Researcher: How does a binder grip a surface where exposed aromatic and aliphatic side chains lie beside acidic ones? It has to cover the greasy parts without leaving buried charges unpaired. Our target is a cupin superfamily enzyme from Gammaproteobacteria, and our binder is a nanobody.

Target sequence: MPEIKIVKNPTEDFLKQIGVASWETWDCPVTEFRLDFDETEKAYILEGEIVVTPDGAASVTIVPGDYVEFPAGLKSMWRVTKQLKKHYSYD

Starting nanobody: QVQLQESGGGTVQPGGSLKLSCSAAPEFFSMFISVGWFRQAPGQEREFVAGIRWSGGDTYYADSVKGRFTISRDNAMNAVYLQMNSVKAEDTAVYYCAARVNGRIIGRADLYDYWGQGTQVTVSS

A model of the two together, with the target as the first chain:
């Protein structure tokens, strides 16, 4: 079972070390959609709020300041409740 | 609801040119990270034609269309184009645009999240 990793408010040193500031950005309006991951995505949430419900599992709420890893194989429903902005990168 | 709309299909003579367009509402166009063109001829499986990434603008082509087709993006028009030059009879198909909102793989139809309804291209004399 693929599992979402969440690190709340990681240190600035951690974010600098992995280079988050150079990652691409992604914006998403308030909406709902399915999102399946064919590869692991690392993300740092800048703005907004999402509720992610993995298939067969409890939902998680992701907010600004969260560092998140969405594992390869994850199948999920995304409910963007506030317009979202994130940095993201693939391994 | 995200909707992709193709346009520009029609009949063209062999060796001719045709330009296809794929558009979406601005708010949904901005959430795409890649768009691809696929095509399907009667009795055949849907095949990849061309793709473009939002980041970096990299383009990808099936071998059968390299040098003849060009994919491009126009952010002002919220559109992706497929310029088809030097068309051949085997280019006859329904052409679909499709978009991904995550991931990096280009050319696997099963990974694309949103699809248009298709536009017919017919190459005949």

Modeller: All structures and outcomes here are computed, with no laboratory measurement behind them. Numbering is sequential along each chain, not by an antibody scheme. The starting nanobody is our first parent sequence, and only an improved candidate replaces it.

Researcher: Would you keep or drop p.Ser55Ala in CDR2 with p.Arg104Ile in CDR3?

Modeller: Either way; predicted binding barely shifts, so the parent stays. Ala55 loses the hydrogen bond to target Glu24. Ile104 gives up the salt bridge to target Glu39 and the hydrogen bond to Asp91, but retains the backbone bond to Glu39 and packing on Tyr90. New contacts may compensate, including a salt bridge from binder Arg100 to Glu39.

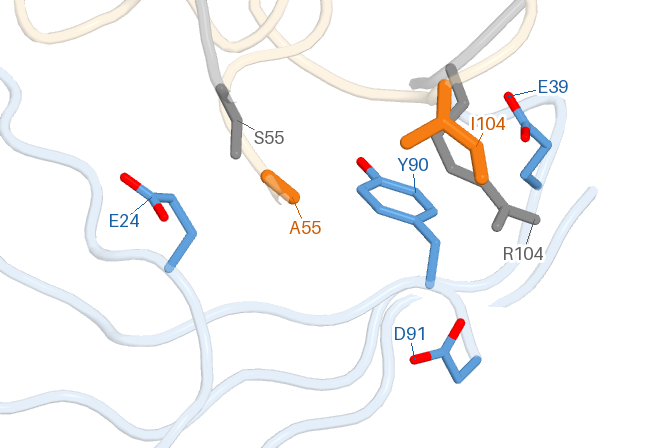
Substitutions p.Arg104Ile and p.Ser55Ala near target Glu24, Glu39, Tyr90 and Asp91, with old side chains gray, new ones orange and target residues blue. Only one of the repeated predictions is pictured each time, with dashes for its possible hydrogen bonds; the discussion ignores those that don't recur across predictions.

Researcher: Would p.Glu27Ile in CDR1 with p.Arg104Ala bind better or worse?

Modeller: Far worse, by prediction, with no reliable pose. Glu27 only grazes target Pro29 in the parent. Alanine at 104 is probably too short to cover target Tyr90 as arginine and isoleucine do, though either substitution could be responsible.

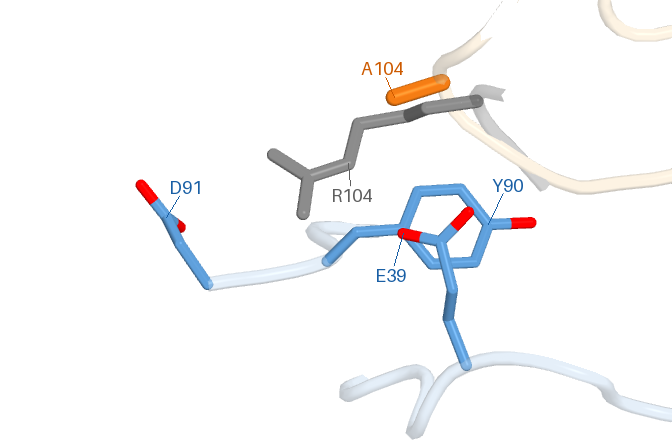
Substitution p.Arg104Ala with target Glu39, Tyr90 and Asp91.

Researcher: Does p.Ile33Ala in CDR1 with p.Asn102Ser in CDR3 raise binding?

Modeller: It doesn't; predicted binding falls sharply, and the placement becomes uncertain. Ile33 lightly touches target Trp26, Tyr88 and Tyr90, while Asn102 packs on target Leu35 and hydrogen-bonds to the Asp36 backbone. Shortening both may leave gaps.

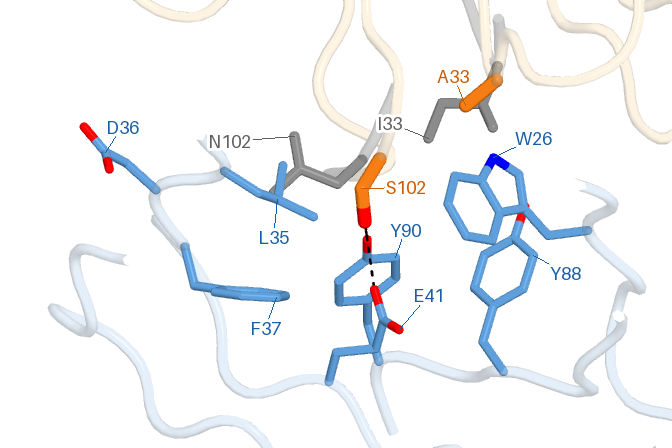
Substitutions p.Asn102Ser and p.Ile33Ala among target Trp26, Leu35, Asp36 and Tyr88.

Researcher: Suppose we swap in p.Arg100Phe and p.Leu111Val, both in CDR3. Is that an upgrade?

Modeller: No, a large predicted downgrade, without a dependable pose. Both parent residues meet target Asp38, Arg100 through a salt bridge and Leu111 through packing. Phenylalanine cannot pair with that charge, and valine has less reach.

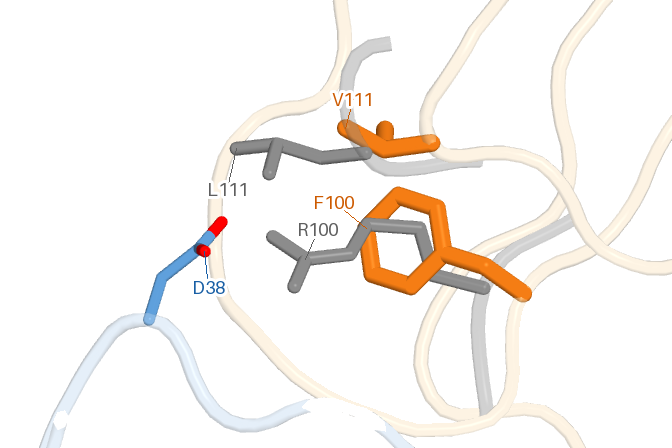
Substitutions p.Leu111Val and p.Arg100Phe beside target Asp38.

Researcher: With p.Met31Arg in CDR1 and p.Asn102Glu, does the nanobody hold on as well?

Modeller: No, its modelled hold is far weaker, and no convincing complex emerges. Met31 packs on target Trp26, Cys28 and Phe33, with a backbone hydrogen bond to Trp26. Arginine plausibly suits that nonpolar patch poorly, while Glu102 would bring negative charge near target Asp36.

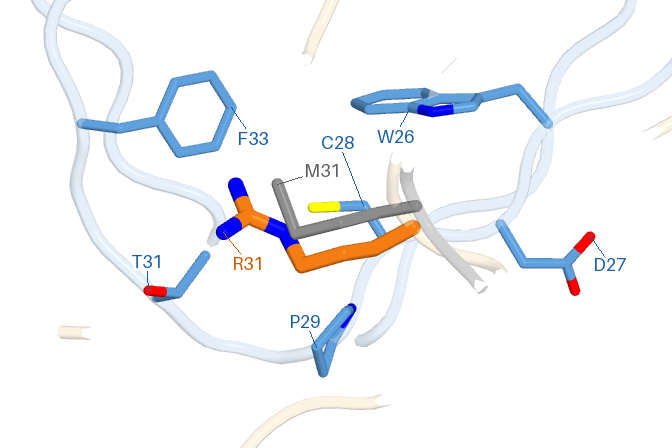
Substitution p.Met31Arg with target Trp26, Cys28 and Phe33.

Researcher: Keep or drop p.Glu27Tyr with p.Ile105Leu in CDR3?

Modeller: Drop it; predicted binding suffers badly, and the pose is unresolved. Glu27 just brushes target Pro29, and Ile105 target Asp38 and Glu39, so these contacts don't explain the loss.

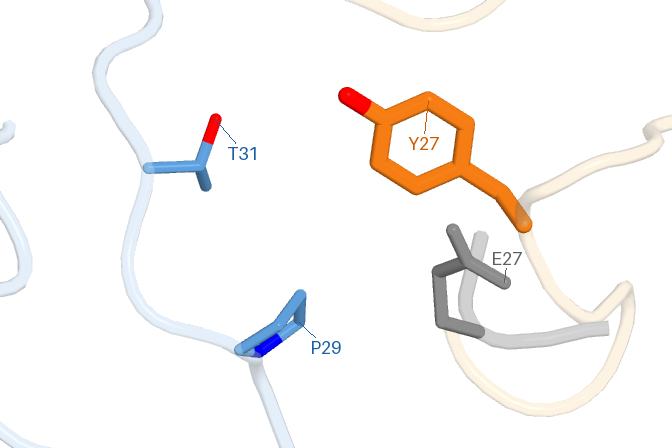
Substitution p.Glu27Tyr laid onto the parent's pose, near target Pro29 and Thr31.

Researcher: Is p.Ile33Leu with p.Asn102Ser better or worse than the parent?

Modeller: Worse in the prediction. Leu33 now packs on target Tyr88 and Tyr90. Ser102 packs on target Leu35 and Phe37 but lacks the bond to the Asp36 backbone, a possible cost. Alongside the same serine, leucine fares better than alanine, suggesting that position 33 needs bulk.

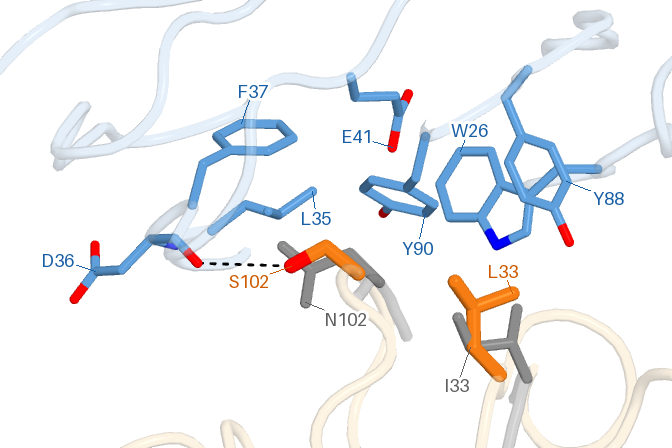
Substitutions p.Asn102Ser and p.Ile33Leu among target Leu35, Asp36, Phe37, Tyr88 and Tyr90.

Researcher: Does p.Ser30Ile in CDR1 with p.Ile105Asn raise binding?

Modeller: It does, by prediction, and this becomes the parent sequence. Before and after, position 30 only skims target Asp27, and 105 skims target Asp38 and Glu39. A polar amide may suit that acidic edge, but the contacts single out neither substitution.

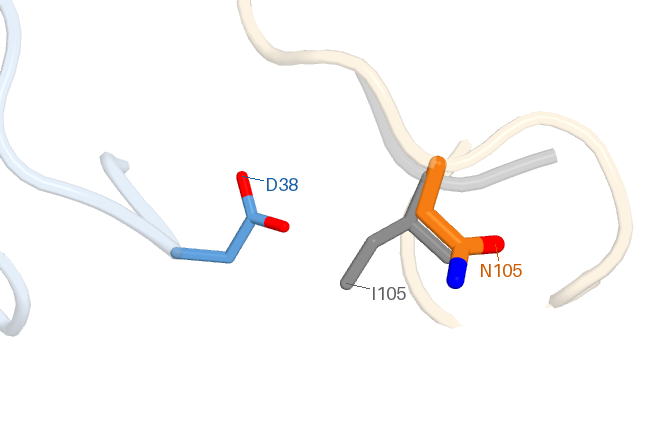
Substitution p.Ile105Asn beside target Asp38.

Researcher: Would p.Ser55Gly with p.Arg104Trp be an upgrade?

Modeller: No, a steep predicted downgrade, with no trustworthy placement. Glycine lacks the hydroxyl for bonding to target Glu24. Tryptophan cannot form a salt bridge with target Glu39, but neither can the tolerated isoleucine, so its rigid bulk or a loosened CDR2 may matter more.

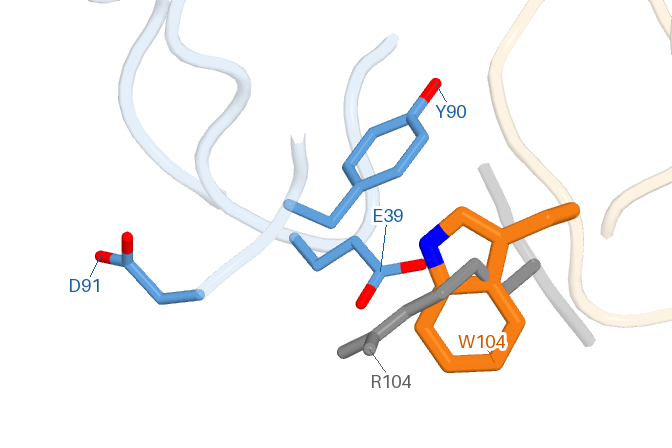
Substitution p.Arg104Trp laid onto the parent's pose, near target Glu39, Tyr90 and Asp91.

Researcher: Does p.Ile30Tyr with p.Tyr114Val in CDR3 hold on as well as before?

Modeller: No, it is expected to hold less well. Tyr30 still only grazes target Asp27, and Val114 loses a faint contact with target Phe33. Binder Phe28 and Val101 gain packing while Ser55 loses some, so the cause is unclear.

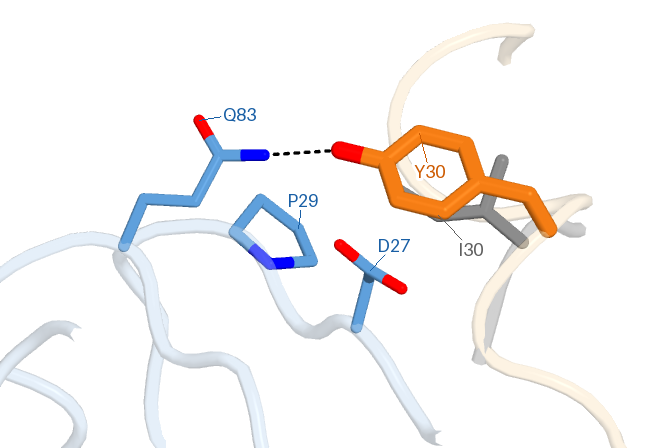
Substitution p.Ile30Tyr with target Asp27, Pro29 and Gln83.

Researcher: Would you keep p.Met31Leu with p.Ser55Met?

Modeller: Drop it; computed binding falls a long way, leaving no credible pose. Branched leucine may not fit among target Trp26, Cys28, Pro29 and Phe33 as flexible methionine does. Met55 also puts a long nonpolar chain where serine bonds to target Glu24.

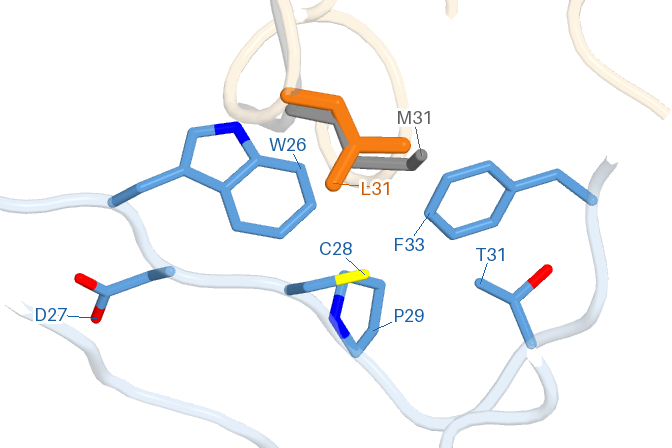
Substitution p.Met31Leu with target Trp26, Cys28, Pro29 and Phe33.

Researcher: Better or worse with p.Leu111His and p.Tyr114Gln?

Modeller: Much worse, as modelled. His111 adds a hydrogen bond to its packing on target Asp38, and Gln114 still brushes target Phe33. However, binder Arg100 loses its salt bridge to Asp38, and Arg104 its backbone bond to target Glu39. New salt bridges from binder Arg53 and Arg108 apparently don't repay that rearrangement.

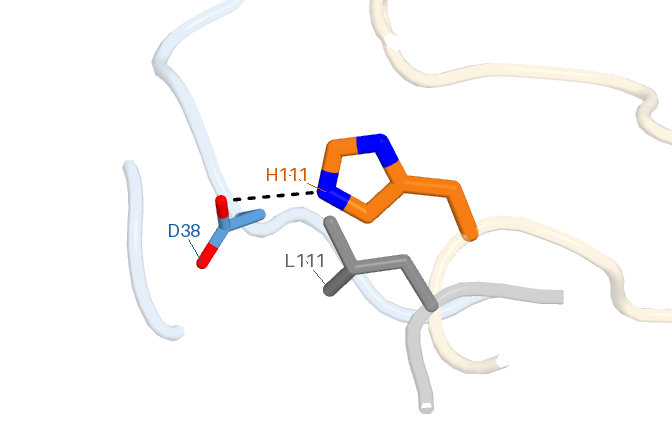
Substitution p.Leu111His beside target Asp38.

Researcher: Does p.Glu27Phe with p.Arg100Tyr raise binding?

Modeller: It doesn't; predicted binding drops greatly, and the docking is uncertain. Tyrosine removes the positive charge facing target Asp38, while phenylalanine puts a greasy ring at the interface's edge, near target Pro29. Either could hurt.

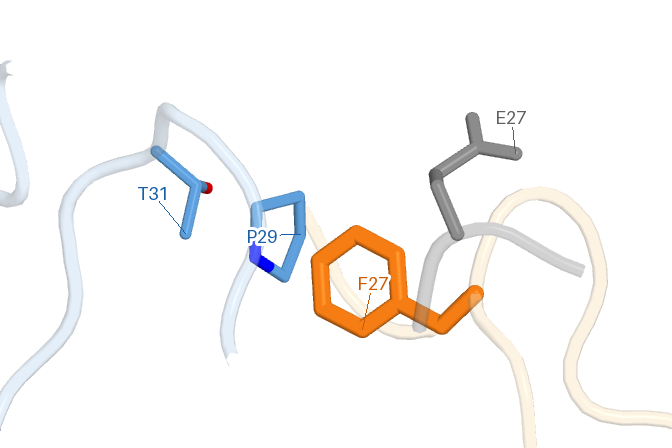
Substitution p.Glu27Phe laid onto the parent's pose, near target Pro29 and Thr31.

Researcher: Suppose we try p.Glu27Leu with p.Met31Val. An upgrade?

Modeller: No, a major downgrade in the prediction, with no settled pose. Valine probably cannot span the patch around target Trp26 and Phe33 that methionine covers. The marginal contact of Glu27 says little about its share.

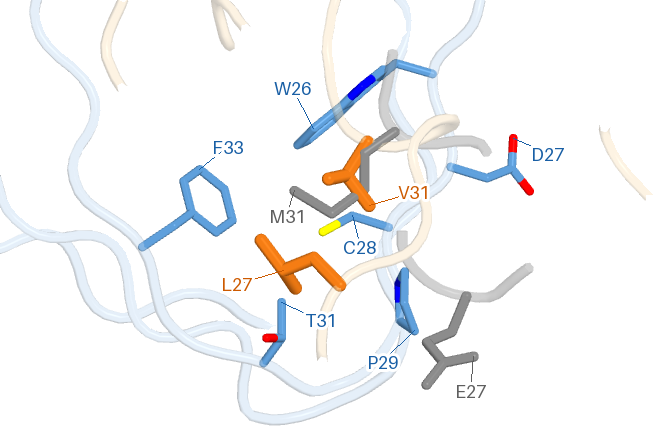
Substitutions p.Met31Val and p.Glu27Leu near target Trp26, Cys28, Pro29 and Phe33.

Researcher: Does p.Glu27Phe with p.Arg100Lys hold on as well?

Modeller: No, far less well by prediction, and no firm pose forms. Restoring positive charge at 100 doesn't rescue the Phe27 candidate. Lysine may pair poorly with target Asp38, or losing Glu27 may be damaging in itself.

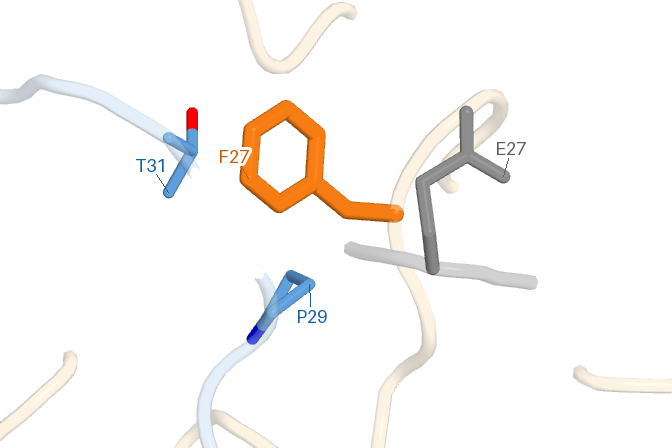
Substitution p.Glu27Phe laid onto the parent's pose, beside target Pro29 and Thr31.

Researcher: Keep or drop p.Trp54Leu in CDR2 with p.Val101Ile in CDR3?

Modeller: Keep it as the new parent; predicted binding improves. Position 54 makes no lasting target contact either way. Val101 only grazes target Trp26, Phe33 and Leu35, whereas Ile101 packs on the latter two. Its extra carbon plausibly fills nonpolar space, though Leu54 may contribute indirectly.

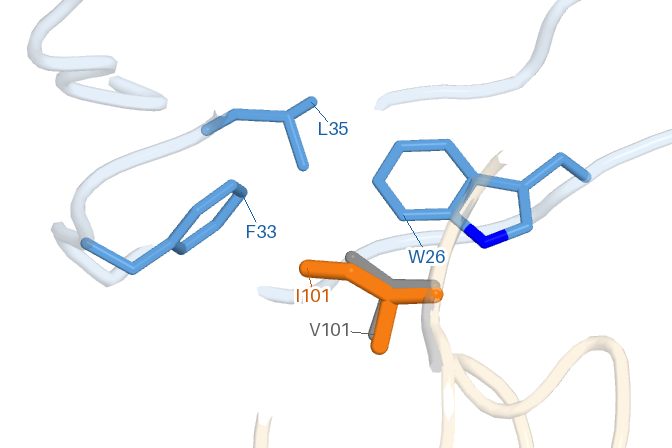
Substitution p.Val101Ile with target Trp26, Phe33 and Leu35.

Researcher: Would p.Arg100Lys with p.Arg104Lys bind better or worse?

Modeller: Worse, in the model. Lys100 loses hold of target Asp38. Lys104 keeps its backbone bond and packing with target Glu39, but loses packing on Tyr90 and the salt bridges to Glu39 and Asp91. Charge is unchanged, so arginine's reach and flat guanidinium group seem to matter.

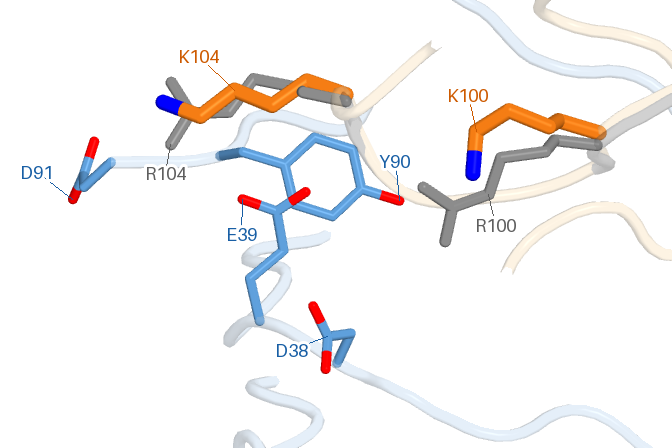
Substitutions p.Arg104Lys and p.Arg100Lys with target Asp38, Glu39, Tyr90 and Asp91.

Researcher: Does p.Ile33Leu with p.Asp113Asn in CDR3 raise binding?

Modeller: It does, as computed, and becomes the parent. Leu33 packs on target Trp26 and Tyr88, as Ile33 does in the preceding parent. Asn113 lightly touches target Arg34 as well as Leu35, and shedding a negative charge may help against this acidic target. The credit can't be divided, but the result hints that Ser102 is the liability in the earlier Leu33 candidate.

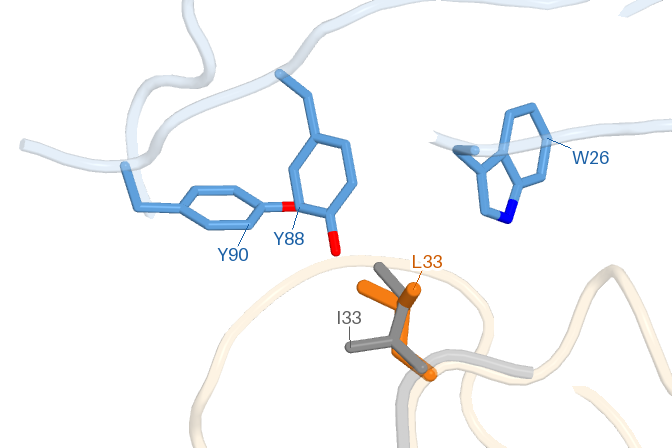
Substitution p.Ile33Leu with target Trp26, Tyr88 and Tyr90.

Researcher: Would p.Glu27Ile with p.Asn102His be an upgrade?

Modeller: No, a large predicted downgrade. Ile27 packs on target Pro29, and His102 on target Leu35 and Phe37, but the hydrogen bond to the Asp36 backbone disappears. Binder Ile101 and Arg104 also lose some packing. The added contacts seem unable to offset those losses.

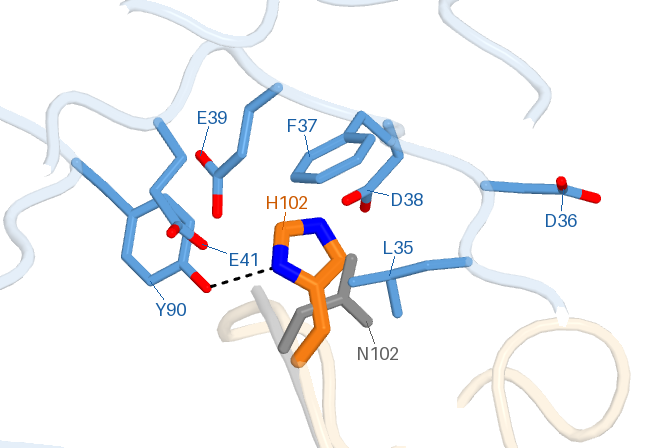
Substitution p.Asn102His with target Leu35, Asp36 and Phe37.

Researcher: Which design is best overall?

Modeller: The one carrying p.Ser30Ile, p.Ile33Leu, p.Trp54Leu, p.Val101Ile, p.Ile105Asn and p.Asp113Asn. It is predicted to bind far better than the start, with a confidently modelled interface.

Final nanobody: QVQLQESGGGTVQPGGSLKLSCSAAPEFFIMFLSVGWFRQAPGQEREFVAGIRLSGGDTYYADSVKGRFTISRDNAMNAVYLQMNSVKAEDTAVYYCAARINGRNIGRADLYNYWGQGTQVTVSS

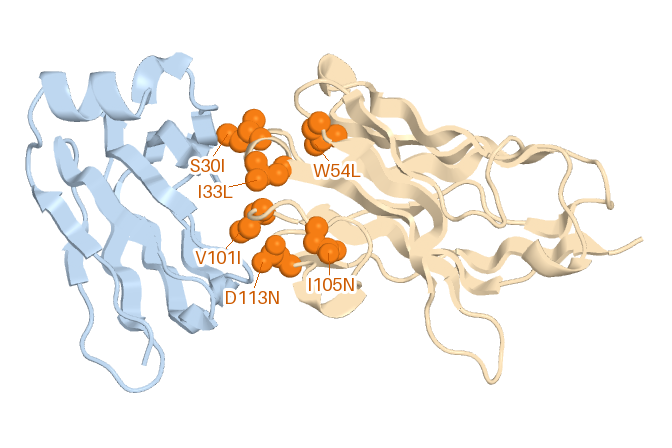
The final complex, with the target pale blue, the binder pale orange and side chains that differ from the start as orange spheres.

Researcher: What does this target want from a binder?

Modeller: The predictions favor well-fitted nonpolar side chains over target Trp26, Phe33, Leu35 and Tyr88, supplied by binder Met31, Leu33 and Ile101. Binder Phe28 and Ile30 add packing on target Pro29 and Asp27.

Along the acidic stretch, they favor binder Arg100 and Leu111 against target Asp38, and Asn102 bonded to the target's Asp36 backbone. Binder Gly103 and Arg104 make backbone bonds to target Tyr90 and Glu39, and Ser55 bonds to target Glu24. Position 104 seems to need a side chain that packs on Tyr90; isoleucine is tolerated there alongside Ala55.

They disfavor shrinking 33 to alanine, exchanging both arginines for lysine, and every tested replacement of Met31, Arg100 or Asn102. Hydrophobic or aromatic replacements for binder Glu27 also fare badly, despite its slight contact. Since substitutions come in pairs, these preferences for individual positions remain inferences.